# A minibinder for a Spirosomataceae helix-turn-helix transcriptional regulator

The target was a helix-turn-helix transcriptional regulator from Spirosomataceae.

Target sequence, possibly a single domain of the protein: MTQLKLTRREQEVLRLIFKEMTTMQIAEELGIKVSTVETHRRNLFRKAGVRSSIGLVKEALRQGF

Starting minibinder: SNEVTVEIIAIDKNGNIITVTIIVEPSPEPSPDPNRPLYRVRTTIIRNGVEEVKEFELAVFDQDEFAILFGLGVAAIVMEEYDVEELTITITN

A model of the two together, with the target as the first chain:
């Protein structure tokens, strides 16, 4: 059993990742550097234990949520 | 067991709870792709005592990776649709 508690910033990045925004667009939306977005993205997926590959998941989300 | 469960608990600004339970388990049906096992995905959403269930099947290489990524995507949609203050994701595999 693994429990993920995301920081507020990680929650914001997660929400924007699934809105099909680029790293640059996320950085602009949040008012932070692109490198900072990349760090948050990496930390999020590392905590979850997965590689960052969401293309297949987006199709599944359309079908089942 | 052979299933992976992802539970998402979200609490909105008014203290209302949204619970999403995702169960990813092997499908009894043969996979259309010999390299990717077929999984049944069942998502149950409970909000204000109302339950909604959705099911679909998908062939994927890695059950755990898919379940976690799908759960992250569901959490993102919940945060977009509701005014969420707190969110916790629990993975059981």

Every structure and outcome here was predicted, and none was measured.

## The binder's helix and neighbouring sheet

Step 1 made p.Ile68Leu in the binder's helix, a predicted loss against the starting design, which remained the running best. Ile68 had rested against target Ala48 and Val50. The variant could not be placed reliably on the target, so its contacts offered no explanation.

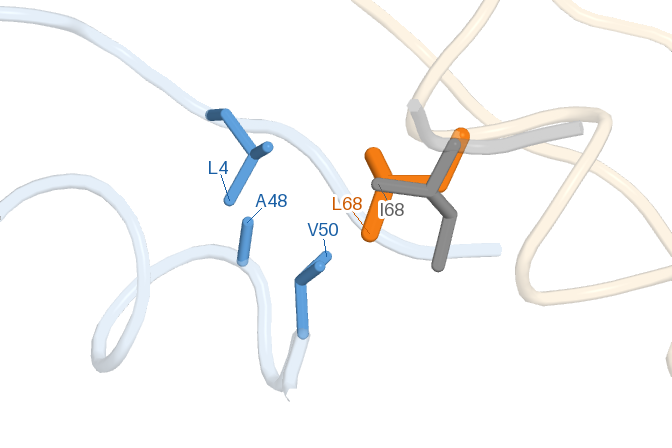
Binder mutation p.Ile68Leu, with the old side chain in gray, the new one in orange, and target Leu4, Ala48 and Val50 in blue. Only one of the repeated predictions is pictured each time, with dashes for its possible hydrogen bonds; the discussion ignores those that don't recur across predictions.

Step 2 combined p.Leu58Met in strand 4 with p.Glu65Tyr in the helix and scored below the running best. Leu58 had touched target Leu56, and Glu65 target Val50. The binding arrangement was again uncertain, and neither mutation could be blamed alone.

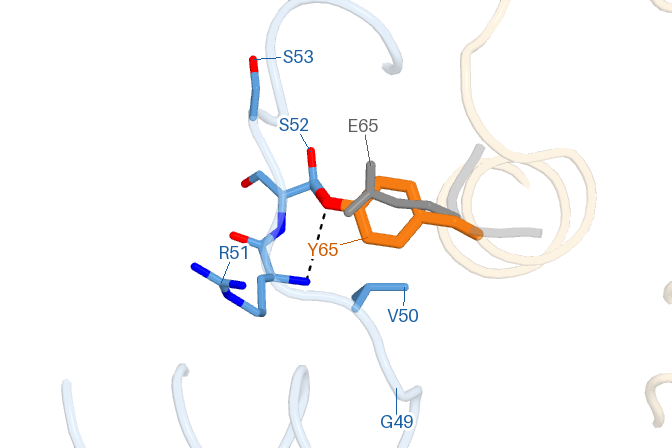
Mutation p.Glu65Tyr beside the target loop from Gly49 to Ser53.

In step 3, p.Glu57Thr in strand 4 and p.Met79Ile in the helix gave a predicted gain, and both were carried forward. Position 57 had no consistent target contact before or after. Met79 had lain against target Gln11 and Leu14, whereas Ile79 met Gln11 and Arg15. Binder Leu87 gained packing and a backbone hydrogen bond with target Leu6, and binder Thr90 a hydrogen bond to target Gln3. Binder Glu65 and Ile89 stopped packing against target Val50 and Leu4, respectively. Its location made Ile79 the likelier contributor, although the mutations were not separated.

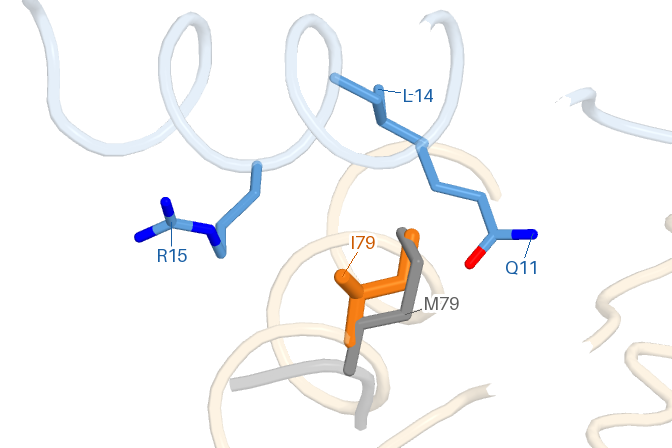
Mutation p.Met79Ile with target Gln11, Leu14 and Arg15.

Step 4 paired p.Val20Phe in strand 2 with p.Glu65Ile and produced a far poorer predicted binder. Phe20 touched target Phe65, as valine had, but binder Thr43 and Ile45 lost that contact, and binder Lys54 left target Gly64. The binder's Glu65, by now in a salt bridge with target Arg51, gave way to an isoleucine that only grazed target Val50. Crowding by the ring, loss of the charge pair, or both may have been responsible.

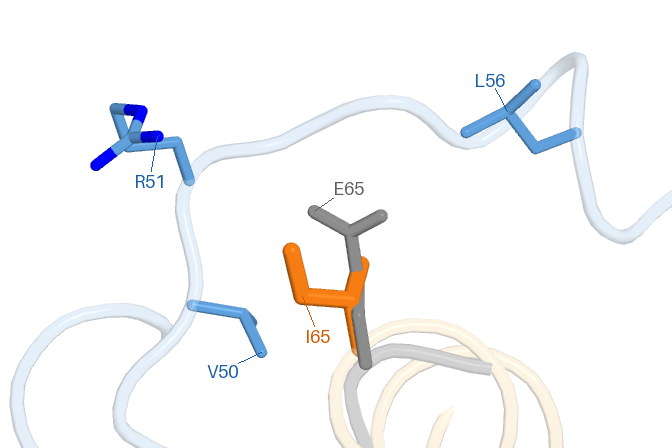
Mutation p.Glu65Ile with target Val50, Arg51 and Leu56.

Step 5, p.Ile45Met in strand 3 with p.Phe61Pro in a loop, scored above the running best and replaced it. Met45 preserved the packing against target Phe65. Phe61 had made no steady contact, while Pro61 brushed target Leu56. Flexible methionine may have fitted better, or proline may have stiffened the loop, but such small contact changes did not settle the cause.

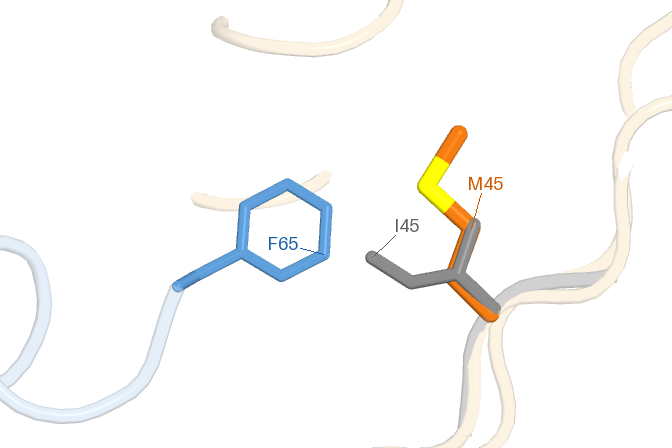
Mutation p.Ile45Met next to target Phe65.

## The hydrophobic face of the helix

Step 6 introduced p.Leu72Trp, which was expected to reduce affinity sharply. Leu72 had sat against target Leu14, Phe18 and Phe45. Tryptophan kept the first two and reached target Leu4, Leu6 and Leu44, but lost Phe45. Elsewhere, binder Phe70 gained target Val57, and binder Ile91 lost its packing with target Thr2. The bulky ring probably distorted a site suited to leucine: touching more residues need not mean fitting better.

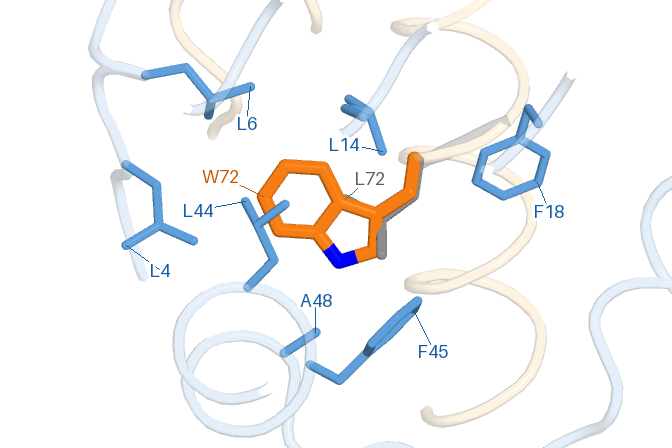
Mutation p.Leu72Trp among target Leu4, Leu6, Leu14, Phe18, Leu44 and Phe45.

One helical turn along, p.Ala76Leu in step 7 brought a large predicted loss. Leucine retained alanine's contacts with target Leu14 and Phe18 and added Arg15. However, binder Ile68, Leu72 and Ile79 lost their respective contacts with target Val50, Phe18 and Arg15. This suggested that the small alanine let the whole helix settle close to the target.

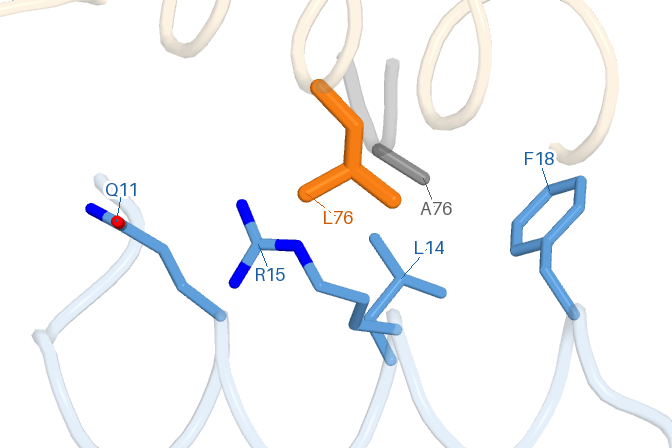
Mutation p.Ala76Leu facing target Leu14, Arg15 and Phe18.

With p.Phe66Val in the helix and p.Glu85Ala in strand 5, step 8 scored far below the running best. Phe66 had spanned target Leu56, Val57 and Ala60, while valine scarcely reached Val57. Position 85 only skimmed target Gln11 in either form. Lost aromatic packing seemed the likelier cause, though this pair could not establish it.

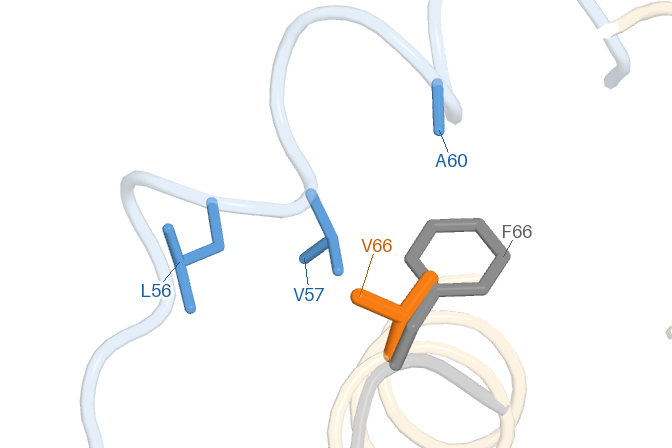
Mutation p.Phe66Val with target Leu56, Val57 and Ala60.

## The pairing strand and the ends of the helix

Step 9 placed p.Ile91Leu in strand 5 and yielded a much poorer predicted binder. The backbone hydrogen bond to target Thr2 survived, but packing against that residue disappeared. New contacts from binder Phe56 to target Gln63 and from binder Val84 to target Arg8 did not compensate. Isoleucine branches at its beta carbon and favors strands, so it may have supplied both the shape and the backbone preference needed here.

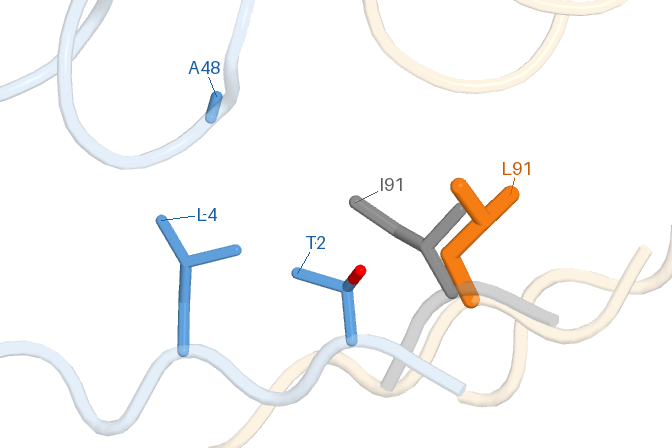
Mutation p.Ile91Leu with target Thr2, Leu4 and Ala48.

Step 10 joined the loop mutation p.Val60Leu to p.Ile91Met, for a predicted loss. Leu60 made only marginal contact with target Leu56, where valine had packed. Met91, like leucine before it, kept the backbone bond to target Thr2 without the packing. Binder Glu65 gained hydrogen bonds to target Arg51 and Ser52, but binder Ile68 and Leu69 lost target Val50 and Phe45, respectively. The result was consistent with a preference for Ile91, though either mutation could have contributed.

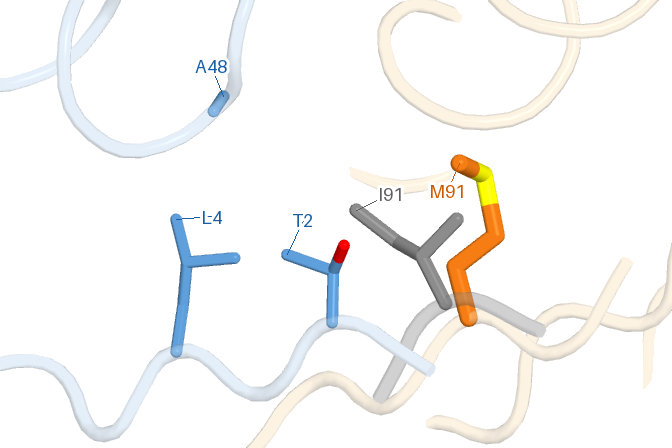
Mutation p.Ile91Met near target Thr2, Leu4 and Ala48.

In step 11, p.Phe66Ile alone was expected to reduce affinity greatly. Isoleucine made glancing contact with target Leu56 and Val57 and missed Ala60, all of which the ring had covered. Binder Leu69 also lost target Phe45, although binder Glu65 gained a hydrogen bond to the backbone of target Arg51. Hydrophobicity was evidently not enough, and the patch seemed to need phenylalanine's reach and broad face.

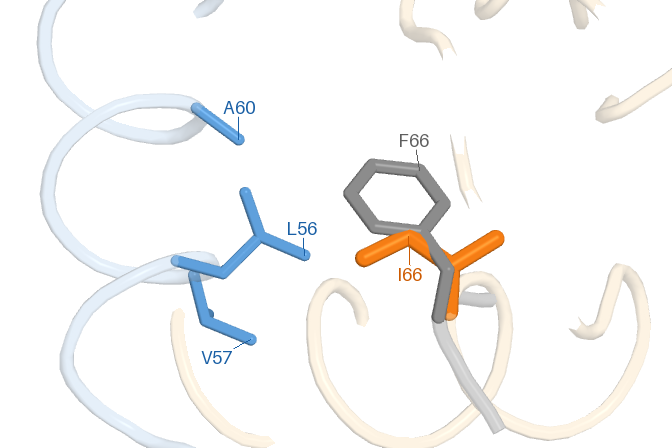
Mutation p.Phe66Ile opposite target Leu56, Val57 and Ala60.

At the other end of the helix, step 12 made p.Ile79Gln and scored far below the running best. Glutamine stayed against target Gln11 but lost Arg15. In the binder's strand, Ile89 regained packing with target Leu4, while Thr90 lost its hydrogen bond to target Gln3 and Ile91 its packing with target Thr2. Even polar target residues have nonpolar stems, which compact isoleucine may have covered better.

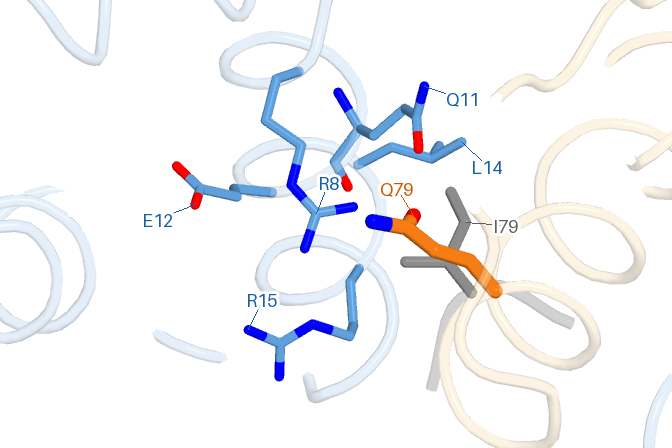
Mutation p.Ile79Gln with target Arg8, Gln11, Glu12, Leu14 and Arg15.

## The sheet and the middle of the helix

Step 13, p.Val20Ser, left predicted binding about unchanged and was not carried forward. Serine gave up valine's contact with target Phe65, as did binder Val78, while binder Phe70 picked up target Val57. Packing from position 20 appeared dispensable, perhaps because other binder residues also surrounded that target ring.

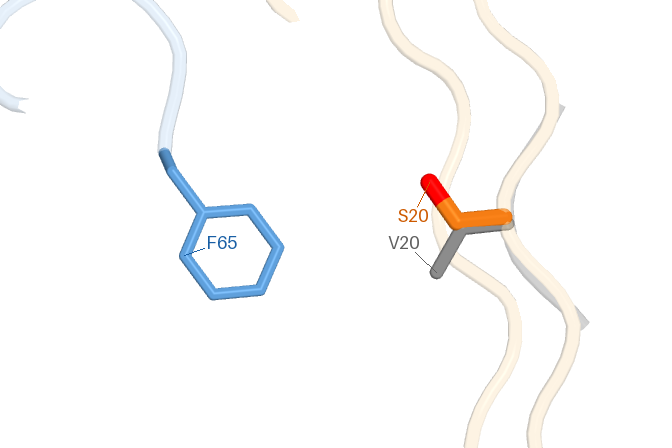
Mutation p.Val20Ser near target Phe65.

Step 14 changed adjacent strand 5 residues, p.Leu87Lys and p.Thr88Val, at a large predicted loss. Leu87 had both packed against target Leu6 and paired with its backbone, and Thr88 had touched target Gln3 and Lys5. No dependable model of the complex emerged. A charge beside a nonpolar target leucine could have been costly, but the role of each mutation remained unknown.

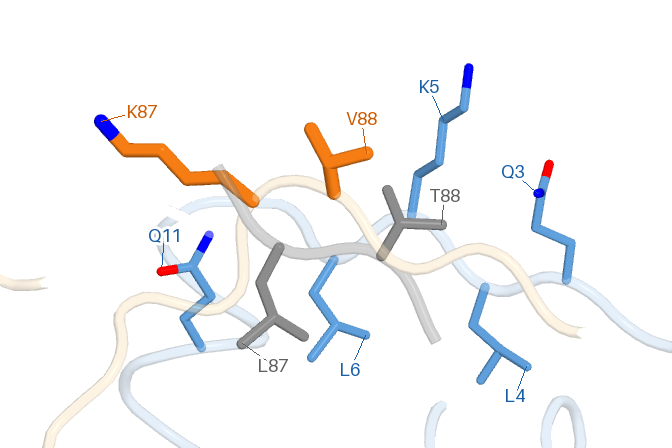
Mutations p.Leu87Lys and p.Thr88Val, overlaid on the earlier design's pose, with target Gln3 to Leu6 and Gln11.

Step 15 put p.Gly73Asp in the middle of the helix and gave a far poorer predicted binder. Gly73 had lightly touched target Phe18 and Leu61, and the variant's position on the target was unresolved. Aspartate presumably added bulk where there was little room, along with a charge that would be costly to bury.

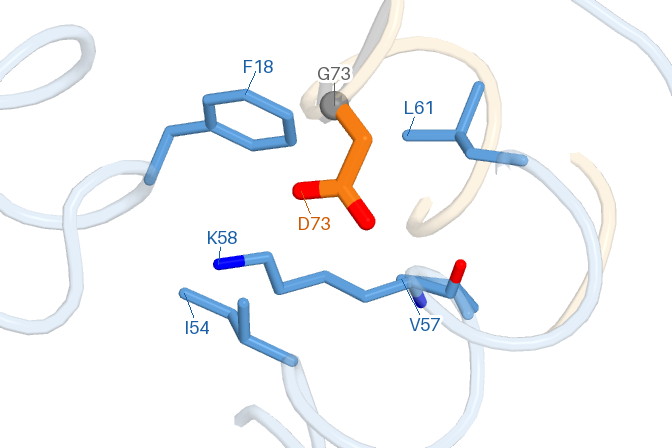
Mutation p.Gly73Asp among target Phe18, Ile54, Val57, Lys58 and Leu61.

In step 16, p.Lys54Arg in strand 4 and p.Ile89Met in strand 5 were together expected to reduce affinity. Position 54 still touched target Gly64, position 89 still paired with the backbone of target Leu4, and binder Phe56 gained target Gln63. These contacts did not explain the loss.

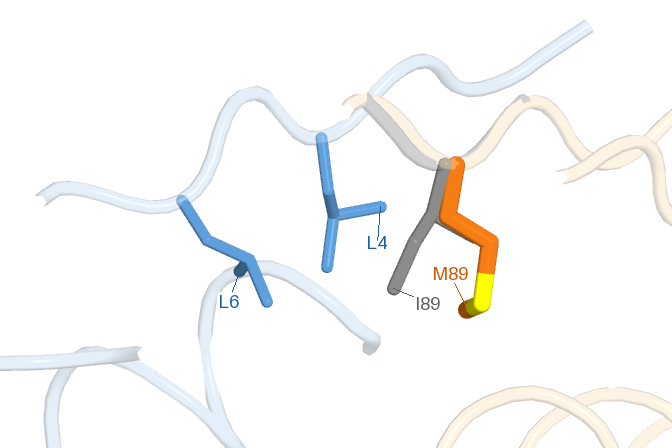
Mutation p.Ile89Met with target Leu4 and Leu6.

## The rim around target Ala48

Step 17 combined p.Pro61Val with p.Ile68Leu and scored below the running best. Val61 lost proline's light touch on target Leu56. Leu68 only grazed target Lys47 and Ala48, in place of isoleucine's packing against Ala48 and Val50. Binder Phe56 and Glu65 gained packing contacts, while binder Leu69 and Ile91 lost some. The result agreed with step 1, though removing proline may also have mattered.

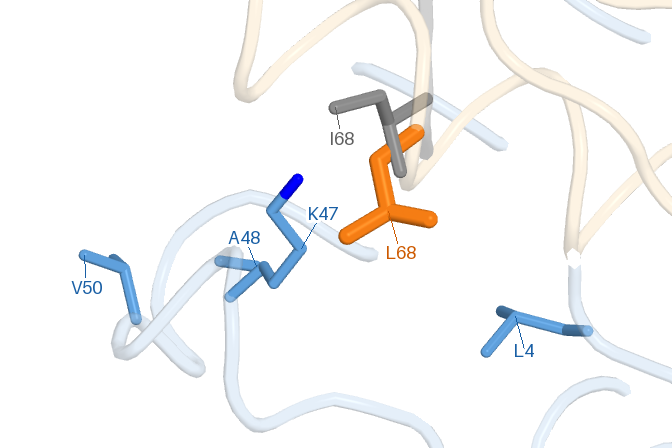
Mutation p.Ile68Leu with target Leu4, Lys47, Ala48 and Val50.

Step 18 made p.Ile68Arg, a predicted gain that became the running best. Arginine exchanged isoleucine's nonpolar contacts for a hydrogen bond to the backbone of target Ala48 and packing against Gly49. Binder Glu65 gained a hydrogen bond to the backbone of target Arg51, and binder Leu72 reached target Ala48. That alanine lay at the end of a target helix, where backbone carbonyls are often exposed. A long hydrogen-bond donor probably suited this rim in a way that neither isoleucine nor leucine could.

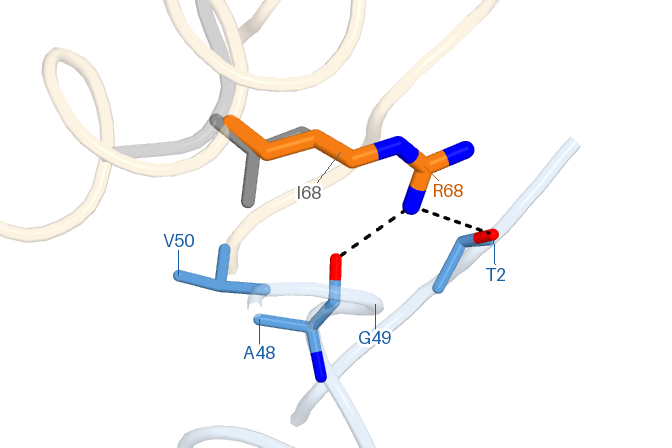
Mutation p.Ile68Arg with target Thr2, Ala48, Gly49 and Val50.

## The interface as a whole

The best design carried p.Ile45Met, p.Glu57Thr, p.Phe61Pro, p.Ile68Arg and p.Met79Ile. It was a far better predicted binder than the start, with a confidently modelled interface.

Its sequence: SNEVTVEIIAIDKNGNIITVTIIVEPSPEPSPDPNRPLYRVRTTMIRNGVEEVKEFTLAVPDQDEFARLFGLGVAAIVIEEYDVEELTITITN

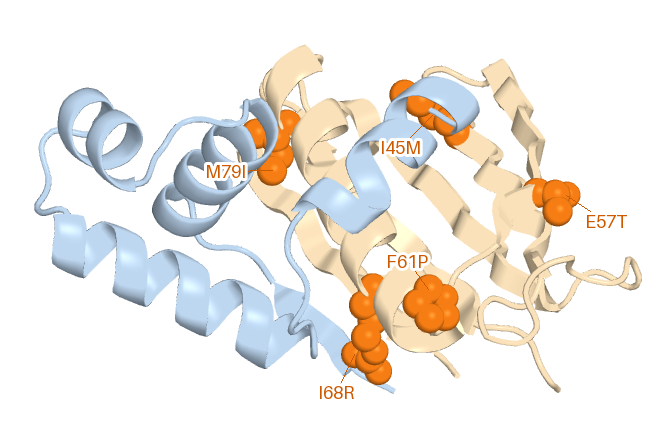
The final complex, with the target in pale blue, the binder in pale orange, and side chains that differ from the start as orange spheres.

The predictions favored a closely fitted, largely nonpolar binder helix. It had aromatic Phe66 against target Val57 and Ala60, medium-sized Leu72 against target Leu14, Phe18 and Phe45, and small Gly73 and Ala76. Binder Leu69, Phe70 and Ile77 extended this surface but were never varied.

At the edges, the favored design placed Ile79 against target Gln11 and Arg15, and used Arg68 and Glu65 to hydrogen-bond with the target between Ala48 and Ser52. Binder Glu80 formed salt bridges with target Arg15 and Lys19, and binder Glu85 with target Arg8, though their contributions were not isolated. Binder Leu87, Ile89 and Ile91 paired with the backbones of target Leu6, Leu4 and Thr2, with isoleucine preferred at 91.

The predictions argued against shrinking binder position 66, enlarging 72 or 76, or placing aspartate at 73, glutamine at 79, or leucine at 68 or 91. Overall, they favored side chains sized to fit the core, with polar groups placed where they could find a partner at the rim.